Designing a minibinder for an alphaproteobacterial STAS/SEC14 domain protein

The target is a STAS/SEC14 domain-containing protein from Alphaproteobacteria.

Target sequence: MPVTIDTDEKLQRVIVTISEGTRWASFEAATLSTIAIEPDLTEWTWIIDDRGPIEDIDVAGVARLGAEFQRRVRDPLRRTYTVVVTTDRFFDTWLTVVDMNHGARKHLTAPTLPAAYALVDKLTAE

Starting binder sequence: MSEAIERARRLLEEGATEEEIVEVYRAFKEEYRERVARGENPEEFVREGRRLLRELLQQYLARQ

Here is the predicted structure of the unmutated complex.
Amino acid sequence: MPVTIDTDEKLQRVIVTISEGTRWASFEAATLSTIAIEPDLTEWTWIIDDRGPIEDIDVAGVARLGAEFQRRVRDPLRRTYTVVVTTDRFFDTWLTVVDMNHGARKHLTAPTLPAAYALVDKLTAE
Amino acid sequence: MSEAIERARRLLEEGATEEEIVEVYRAFKEEYRERVARGENPEEFVREGRRLLRELLQQYLARQ
Repeated sequence: MPVTIDTDEKLQRVIVTISEGTRWASFEAATLSTIAIEPDLTEWTWIIDDRGPIEDIDVAGVARLGAEFQRRVRDPLRRTYTVVVTTDRFFDTWLTVVDMNHGARKHLTAPTLPAAYALVDKLTAE
Repeated sequence: MSEAIERARRLLEEGATEEEIVEVYRAFKEEYRERVARGENPEEFVREGRRLLRELLQQYLARQ
């Protein structure tokens, strides 16, 4: 499976696993389909385990995902988080630019999946 | 002496397409791996690459 999307209802987390060789279009399609079916997930924390990594990032596609998330959120001021698991030293450049125009959802990176869970635990503990 | 840095700088002056930005992004990742494999300290290269990629993306988005 190139993209697997799992939910943790108790913690309100979406866990995306992107396997090696996956293209951006597959990731975009899976994500858009998921939030179309369950719009409430746009207010959950997302963890994206990018094991490919995706090498063909589509800038227009990044904007489309942001727009679809924003169309579906009930509270546009609610701080939400997406953490991308990656060792790509240049990946956060994409996320920084996207964050500038896409509401209260903040995009971060972590070098490993355990580090991503630890980060999300801190960000959502209040 | 970085091919990726020189390419990014030229693209900033000329204006880059989305495809060209993605191509230079991949070039940065490839050159990073090469520098690390050679035992170089990659941090200055990474810092400059991040800066250039951000500028390229910001410039591109401003034209849309």

All structures and binding effects described here are computed predictions, not measurements.

1. Is V22R/R50M likely to harm binding, compared with the starting binder as the reference? No, it is likely neutral. In the binder's second helix, Val22 only grazes the target, whereas Arg22 hydrogen bonds to the backbone of target Ile57. In the third helix, Arg50 forms a salt bridge with target Asp92 and a hydrogen bond to the backbone of target Arg89, whose positive charge lies close by. Met50 gives up both bonds and the likely repulsion, resting against target Phe90 and Asp92 instead. Gains and losses may cancel, but the two swaps cannot be judged separately. Neither is kept.

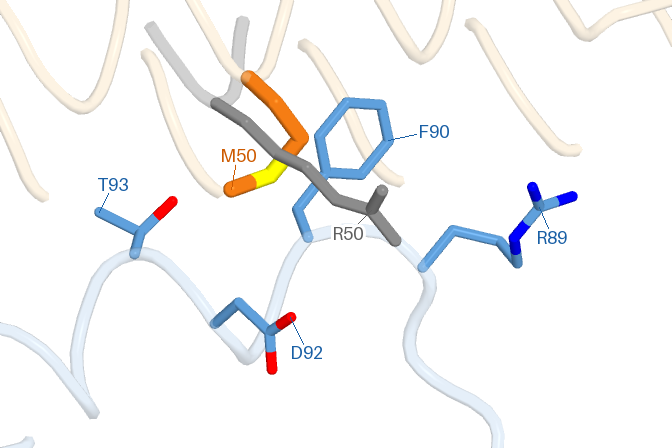
R50M beside target Arg89, Phe90, Asp92 and Thr93, with the old side chain in gray, the new one in orange and target residues in blue. The close-ups each come from a single predicted structure, whose polar contacts are dashed; some don't hold up in repeat predictions, and the text doesn't count them.

2. Would Y32F be a gain or a loss for binding? Neither is predicted. Tyr32, in the binder's second helix, lies against target Arg89 and Phe90, and phenylalanine does the same without the hydroxyl group. The ring seems to be the useful part. The reference is unchanged.

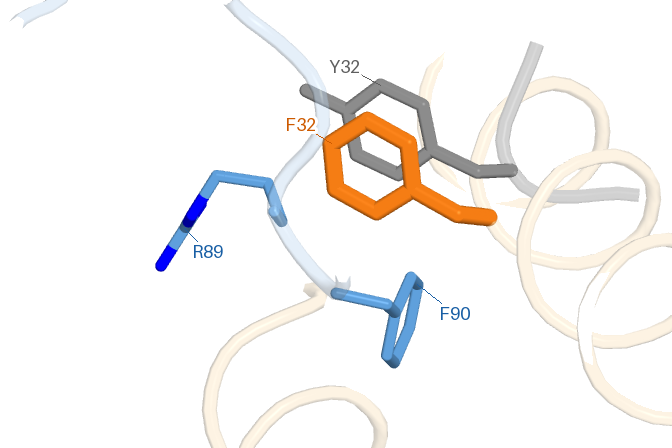
Y32F with target Arg89 and Phe90.

3. Is the L57I variant likely to gain or lose affinity? Likely neither; affinity probably holds. From the binder's third helix, Leu57 meets Thr93, Trp94 and Val97 on a target helix. Isoleucine, equally large and hydrophobic but differently branched, reaches the same residues. The patch apparently accepts either shape, and Leu57 stays.

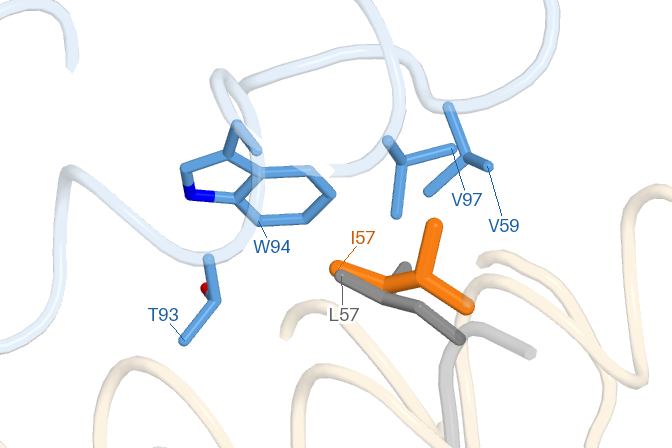
L57I with target Val59, Thr93, Trp94 and Val97.

4. Does the E18M variant gain or lose affinity? Neither; predicted affinity is essentially unchanged. Glu18, in the binder's second helix, hydrogen bonds to the backbone of target Val59 but brings its negative charge close to target Asp58. Methionine still touches Val59, while shedding both the charge and the hydrogen bond. Relief from repulsion may be offset by the lost bond. The swap is dropped.

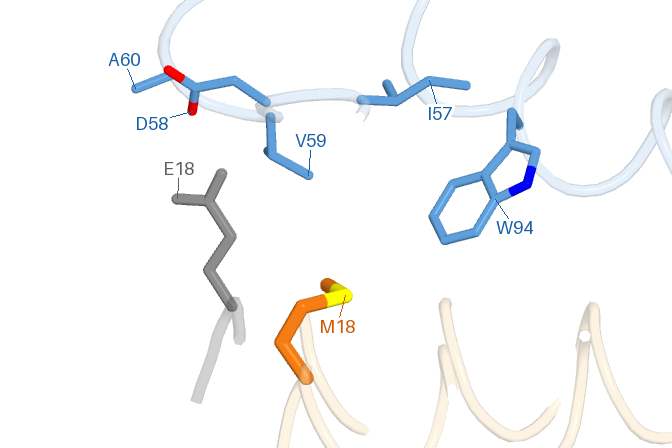
E18M with target Ile57, Asp58, Val59, Ala60 and Trp94.

5. Is binding lost with Q58I? No, it is expected to be preserved. Gln58, in the binder's third helix, only brushes target Met100, and isoleucine makes similarly faint contact with target Thr96. A hydrophobic side chain probably has little to offer when it buries so little surface. The starting binder remains the reference.

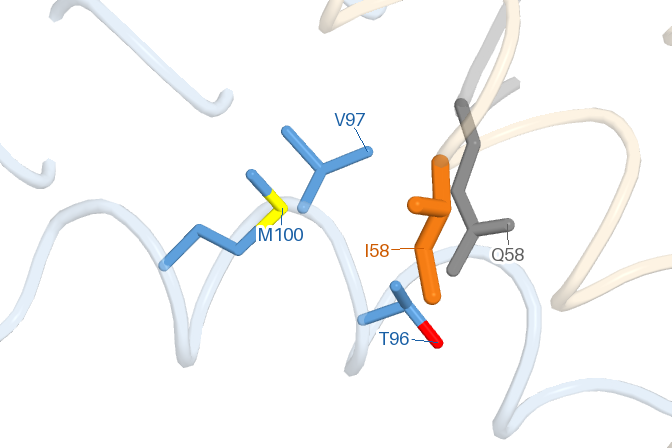
Q58I with target Thr96, Val97 and Met100.

6. Is the E18N/R54V variant a weaker or stronger partner for the target? Stronger, the prediction says. Unlike methionine, Asn18 removes the negative charge while preserving the hydrogen bond to the backbone of target Val59, and it adds one to target Asp58. In the binder's third helix, Arg54 hardly reaches target Thr93 and Thr96, whereas the compact Val54 settles against both. Binder Tyr25 also gains a hydrogen bond to target Trp94, though that appears with E18M too, without benefit. Either swap or both could account for the improvement. The pair is carried forward as the new reference.

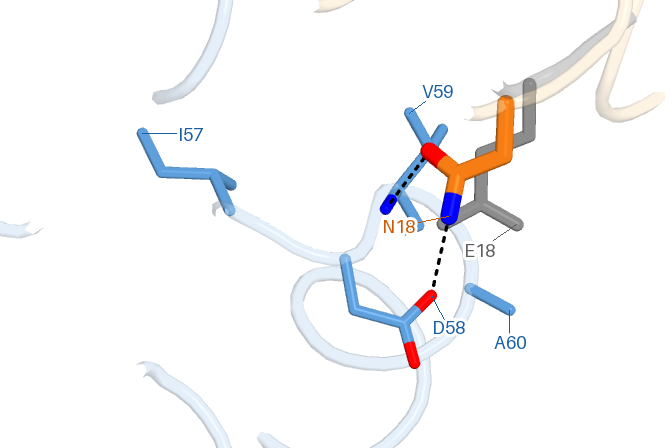
E18N with target Ile57, Asp58, Val59 and Ala60.

7. Is R26K likely to be harmful to binding? No, it is likely neutral. Arg26, in the binder's second helix, leans on Glu55 in a target loop and hydrogen bonds to its backbone. Lysine, also long and positively charged, reproduces both contacts, so little changes. The reference keeps Arg26.

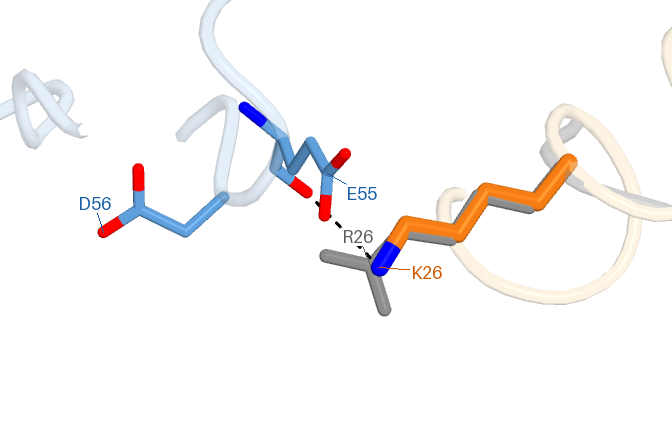
R26K with target Glu55 and Asp56.

8. Would R50E be a gain or a loss for binding? A predicted loss. Reversing the charge removes the binder's salt bridge with target Asp92 and its hydrogen bond to the backbone of target Arg89. Glu50 touches target Phe90 but sits near the equally negative Asp92. Uncharged methionine also gives up those bonds and is tolerated, albeit alongside V22R, so the new repulsion is a plausible cause. Arg50 stays.

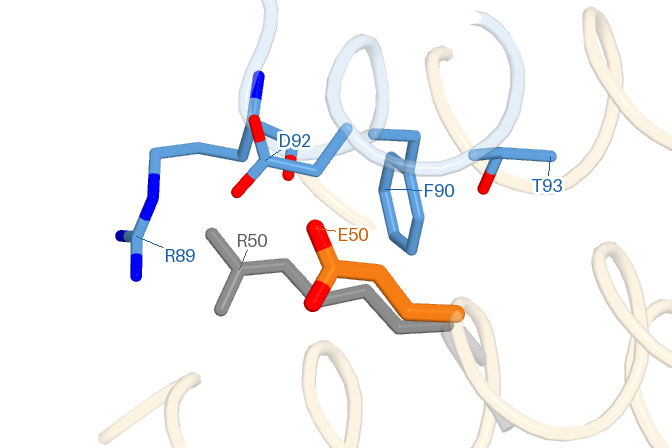
R50E with target Arg89, Phe90, Asp92 and Thr93.

9. Is the V46Y/L57F variant likely to gain or lose affinity? It is likely to lose affinity. Both swaps put larger, aromatic side chains on the binder's third helix. Tyr46 retains valine's contacts with target Arg89 and Phe90 and adds a hydrogen bond to target Asp92. Phe57 meets target Val59, Thr93, Trp94 and Val97, just as leucine does in the reference. Nearby, binder Arg50 trades its hydrogen bond to the backbone of target Arg89 for one to target Thr96, and binder Leu61 loses touch with target Val97. The extra bulk may displace neighbors, though neither ring can be singled out. Both swaps are discarded.

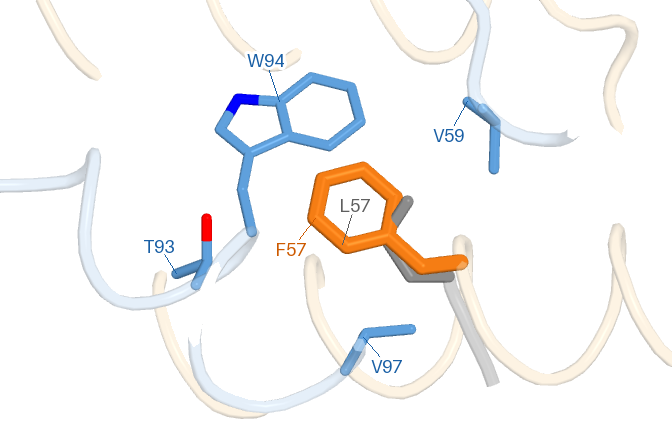
L57F with target Val59, Thr93, Trp94 and Val97.

10. Does the K29N variant gain or lose affinity? In the model, it gains affinity. Lys29, in the binder's second helix, forms a salt bridge with Asp88 in a target loop, and the shorter, neutral asparagine replaces it with a hydrogen bond. Further along the helix, binder Asn18 gains a hydrogen bond to the backbone of target Ile57, and binder Val22 now rests against that residue. The shorter side chain may let the helix seat more closely, which could outweigh the loss of a charge pair. This design becomes the reference.

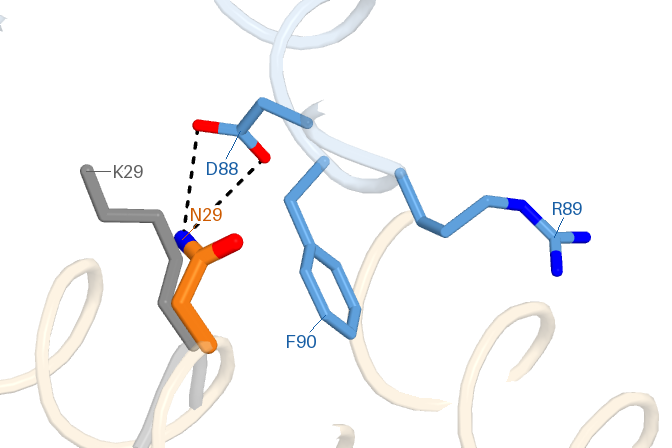
K29N with target Asp88, Arg89 and Phe90.

11. Is binding lost with G49L/L57S? Yes, predicted binding declines sharply. In the binder's third helix, Gly49 only skims target Phe90, and leucine there finds no lasting contact. Small, polar Ser57 keeps target Val97 but lets go of Val59, Thr93 and Trp94. Contacts along the binder's second helix rearrange too, with Tyr25 losing its hydrogen bond to target Trp94. Uncovering the hydrophobic patch is a plausible cause, although the added bulk at position 49 may contribute. The reference stands.

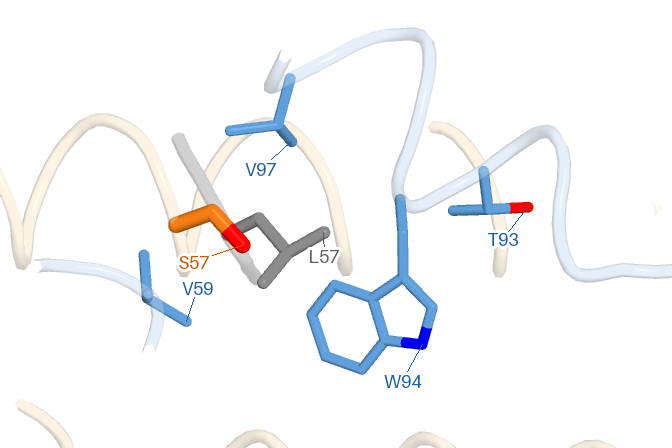
L57S with target Val59, Thr93, Trp94 and Val97.

12. Is the N29H/Y60V variant a weaker or stronger partner? Much weaker, according to the prediction. Binder His29 touches target Asp88 without making asparagine's hydrogen bond. In the binder's third helix, the Tyr60 ring lies against target Val59, which the smaller valine scarcely reaches. Binder Val22, Tyr25 and Arg26 also lose contacts, suggesting a broader loosening. With both swaps made together, the cost cannot be assigned to either, and neither is retained.

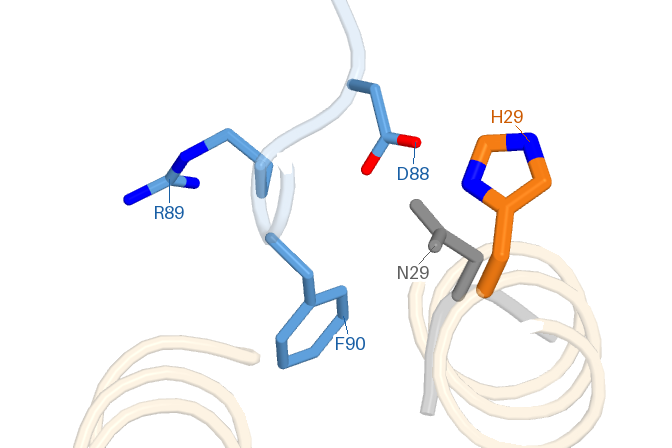
N29H with target Asp88, Arg89 and Phe90.

13. Is R26V likely to harm binding? No, it is likely neutral. In the current reference, binder Arg26 forms a salt bridge with target Glu55 and a hydrogen bond to its backbone. Valine makes no stable contact, and binder Tyr25 also loses its hydrogen bond to target Trp94. Since both lysine and valine are tolerated, the link to Glu55 seems dispensable, perhaps because water competes well for these polar groups. Arg26 remains in the reference.

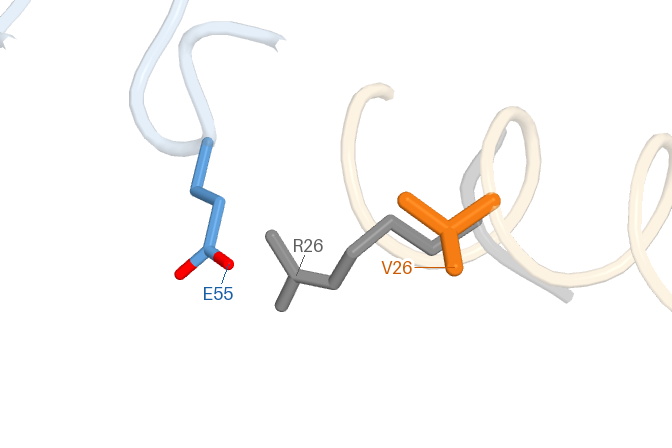
R26V with target Glu55.

14. Would V22L be a gain or a loss for binding? A predicted gain. Binder Val22 contacts only target Ile57, while the longer leucine also reaches target Asp56 and Trp94. It thus spans from a target loop to a target helix, probably filling space that valine leaves open and burying more hydrophobic surface. The design with Leu22 is the new reference.

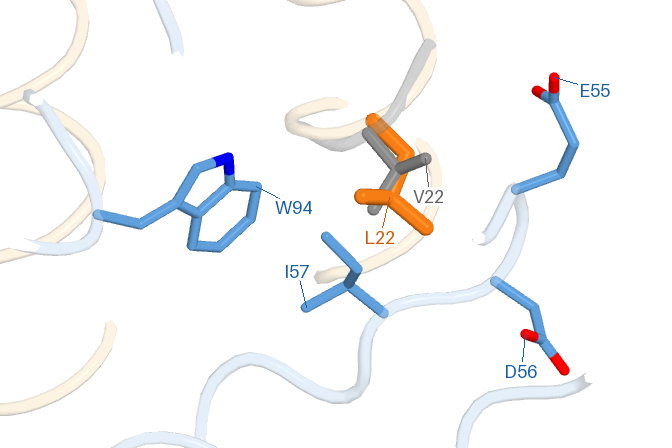
V22L with target Glu55, Asp56, Ile57 and Trp94.

15. Is the L53K variant likely to gain or lose affinity? It is likely to lose a great deal. Leu53, in the binder's third helix, nestles against target Phe90 and Thr93. Lysine hydrogen bonds to Thr93 and touches target Trp94, but abandons Phe90, and binder Arg26 loses its bonds to target Glu55. A hydrogen bond is probably poor compensation for placing a charge in these largely hydrophobic surroundings. Leu53 stays.

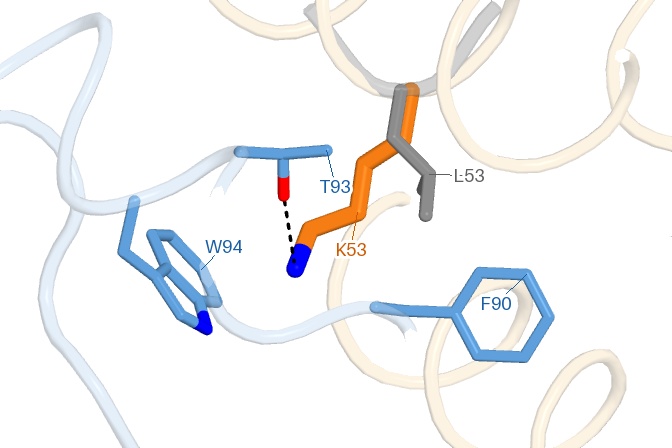
L53K with target Phe90, Thr93 and Trp94.

16. Does the M1H variant gain or lose affinity? Neither; computed affinity is about the same. This residue lies in the loop at the binder's N-terminus, where neither methionine nor histidine makes sustained contact with the target. The swap is not kept.

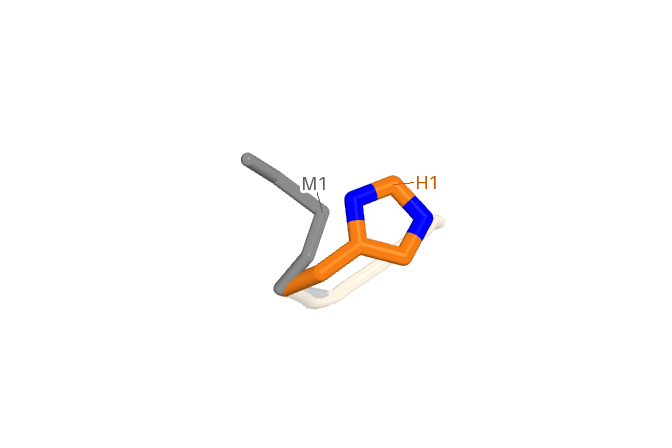
M1H, with no target residue close enough to be drawn.

17. Is binding lost with L22G? Yes, it is predicted to fall steeply. Glycine has no side chain to replace binder Leu22 against target Asp56, Ile57 and Trp94, and only a trace of contact with Ile57 survives. Binder Asn18, Tyr25 and Arg26 also lose interactions. Together with the gain from valine to leucine, this suggests that filling the space matters, though glycine may also destabilize the helix. The reference keeps Leu22.

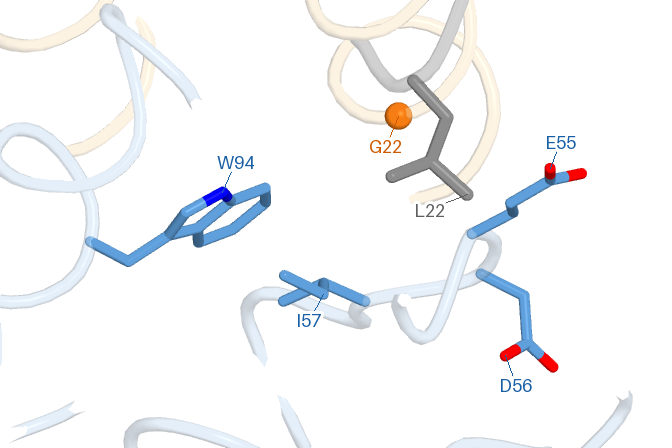
L22G with target Glu55, Asp56, Ile57 and Trp94.

18. Is the V54L variant a weaker or stronger partner? Apparently neither, by prediction. Binder Val54 touches target Thr93 and Thr96, whereas leucine touches only Thr96. Extra length seems to offer nothing here, and the lost contact costs little. Val54 stays.

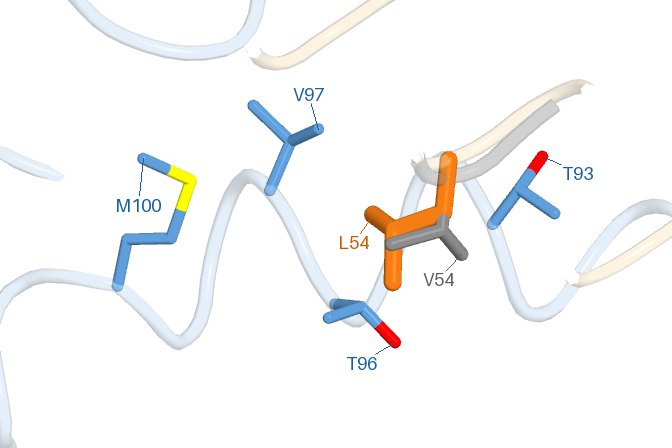
V54L with target Thr93, Thr96, Val97 and Met100.

The best design overall is the one from step 14, carrying E18N/V22L/K29N/R54V. It is predicted to bind far better than the starting binder, and its interface is modelled with confidence.

Final binder sequence: MSEAIERARRLLEEGATNEEILEVYRAFNEEYRERVARGENPEEFVREGRRLLVELLQQYLARQ

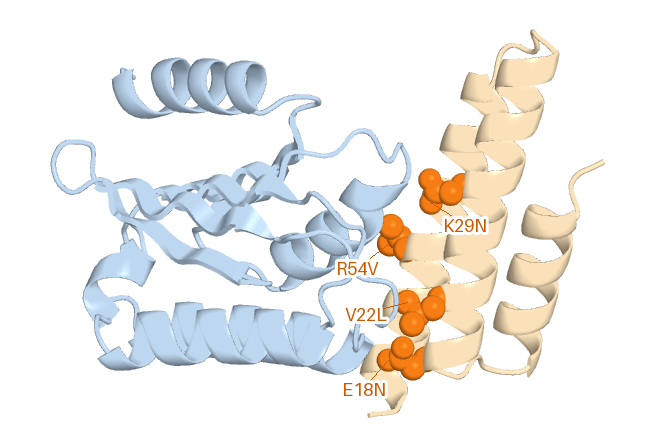
The whole final complex, with the target in pale blue, the binder in pale orange and side chains that differ from the start as orange spheres.

The predictions favor a binder that covers the target's hydrophobic surface around Ile57, Val59, Phe90, Trp94 and Val97 with well-fitted side chains. On the binder, that means leucine at 22 and 53, leucine or isoleucine at 57, and valine or leucine at 54. Binder Tyr25, Phe28, Phe45 and Val46 surround target Phe90, joined by tyrosine or phenylalanine at 32, while binder Tyr60 and Leu61 cover target Val59. Of these, Tyr25, Phe28, Phe45 and Leu61 are never varied, so their roles rest on the modelled structure alone.

Beside the target's acidic loops, the predictions favor short, neutral hydrogen-bonding side chains: asparagine at binder position 29, facing target Asp88, and probably at 18, whose benefit is seen only together with R54V. In the final model, binder Asn18 bonds to the backbone of target Ile57 and Val59. Binder positions 1, 26 and 58 tolerate the swaps tried.

The predictions argue against glycine at binder position 22, lysine at 53, and a negative charge at 50 next to target Asp92. They also disfavor, as pairs, aromatic rings at 46 and 57, leucine at 49 with serine at 57, and histidine at 29 with valine at 60.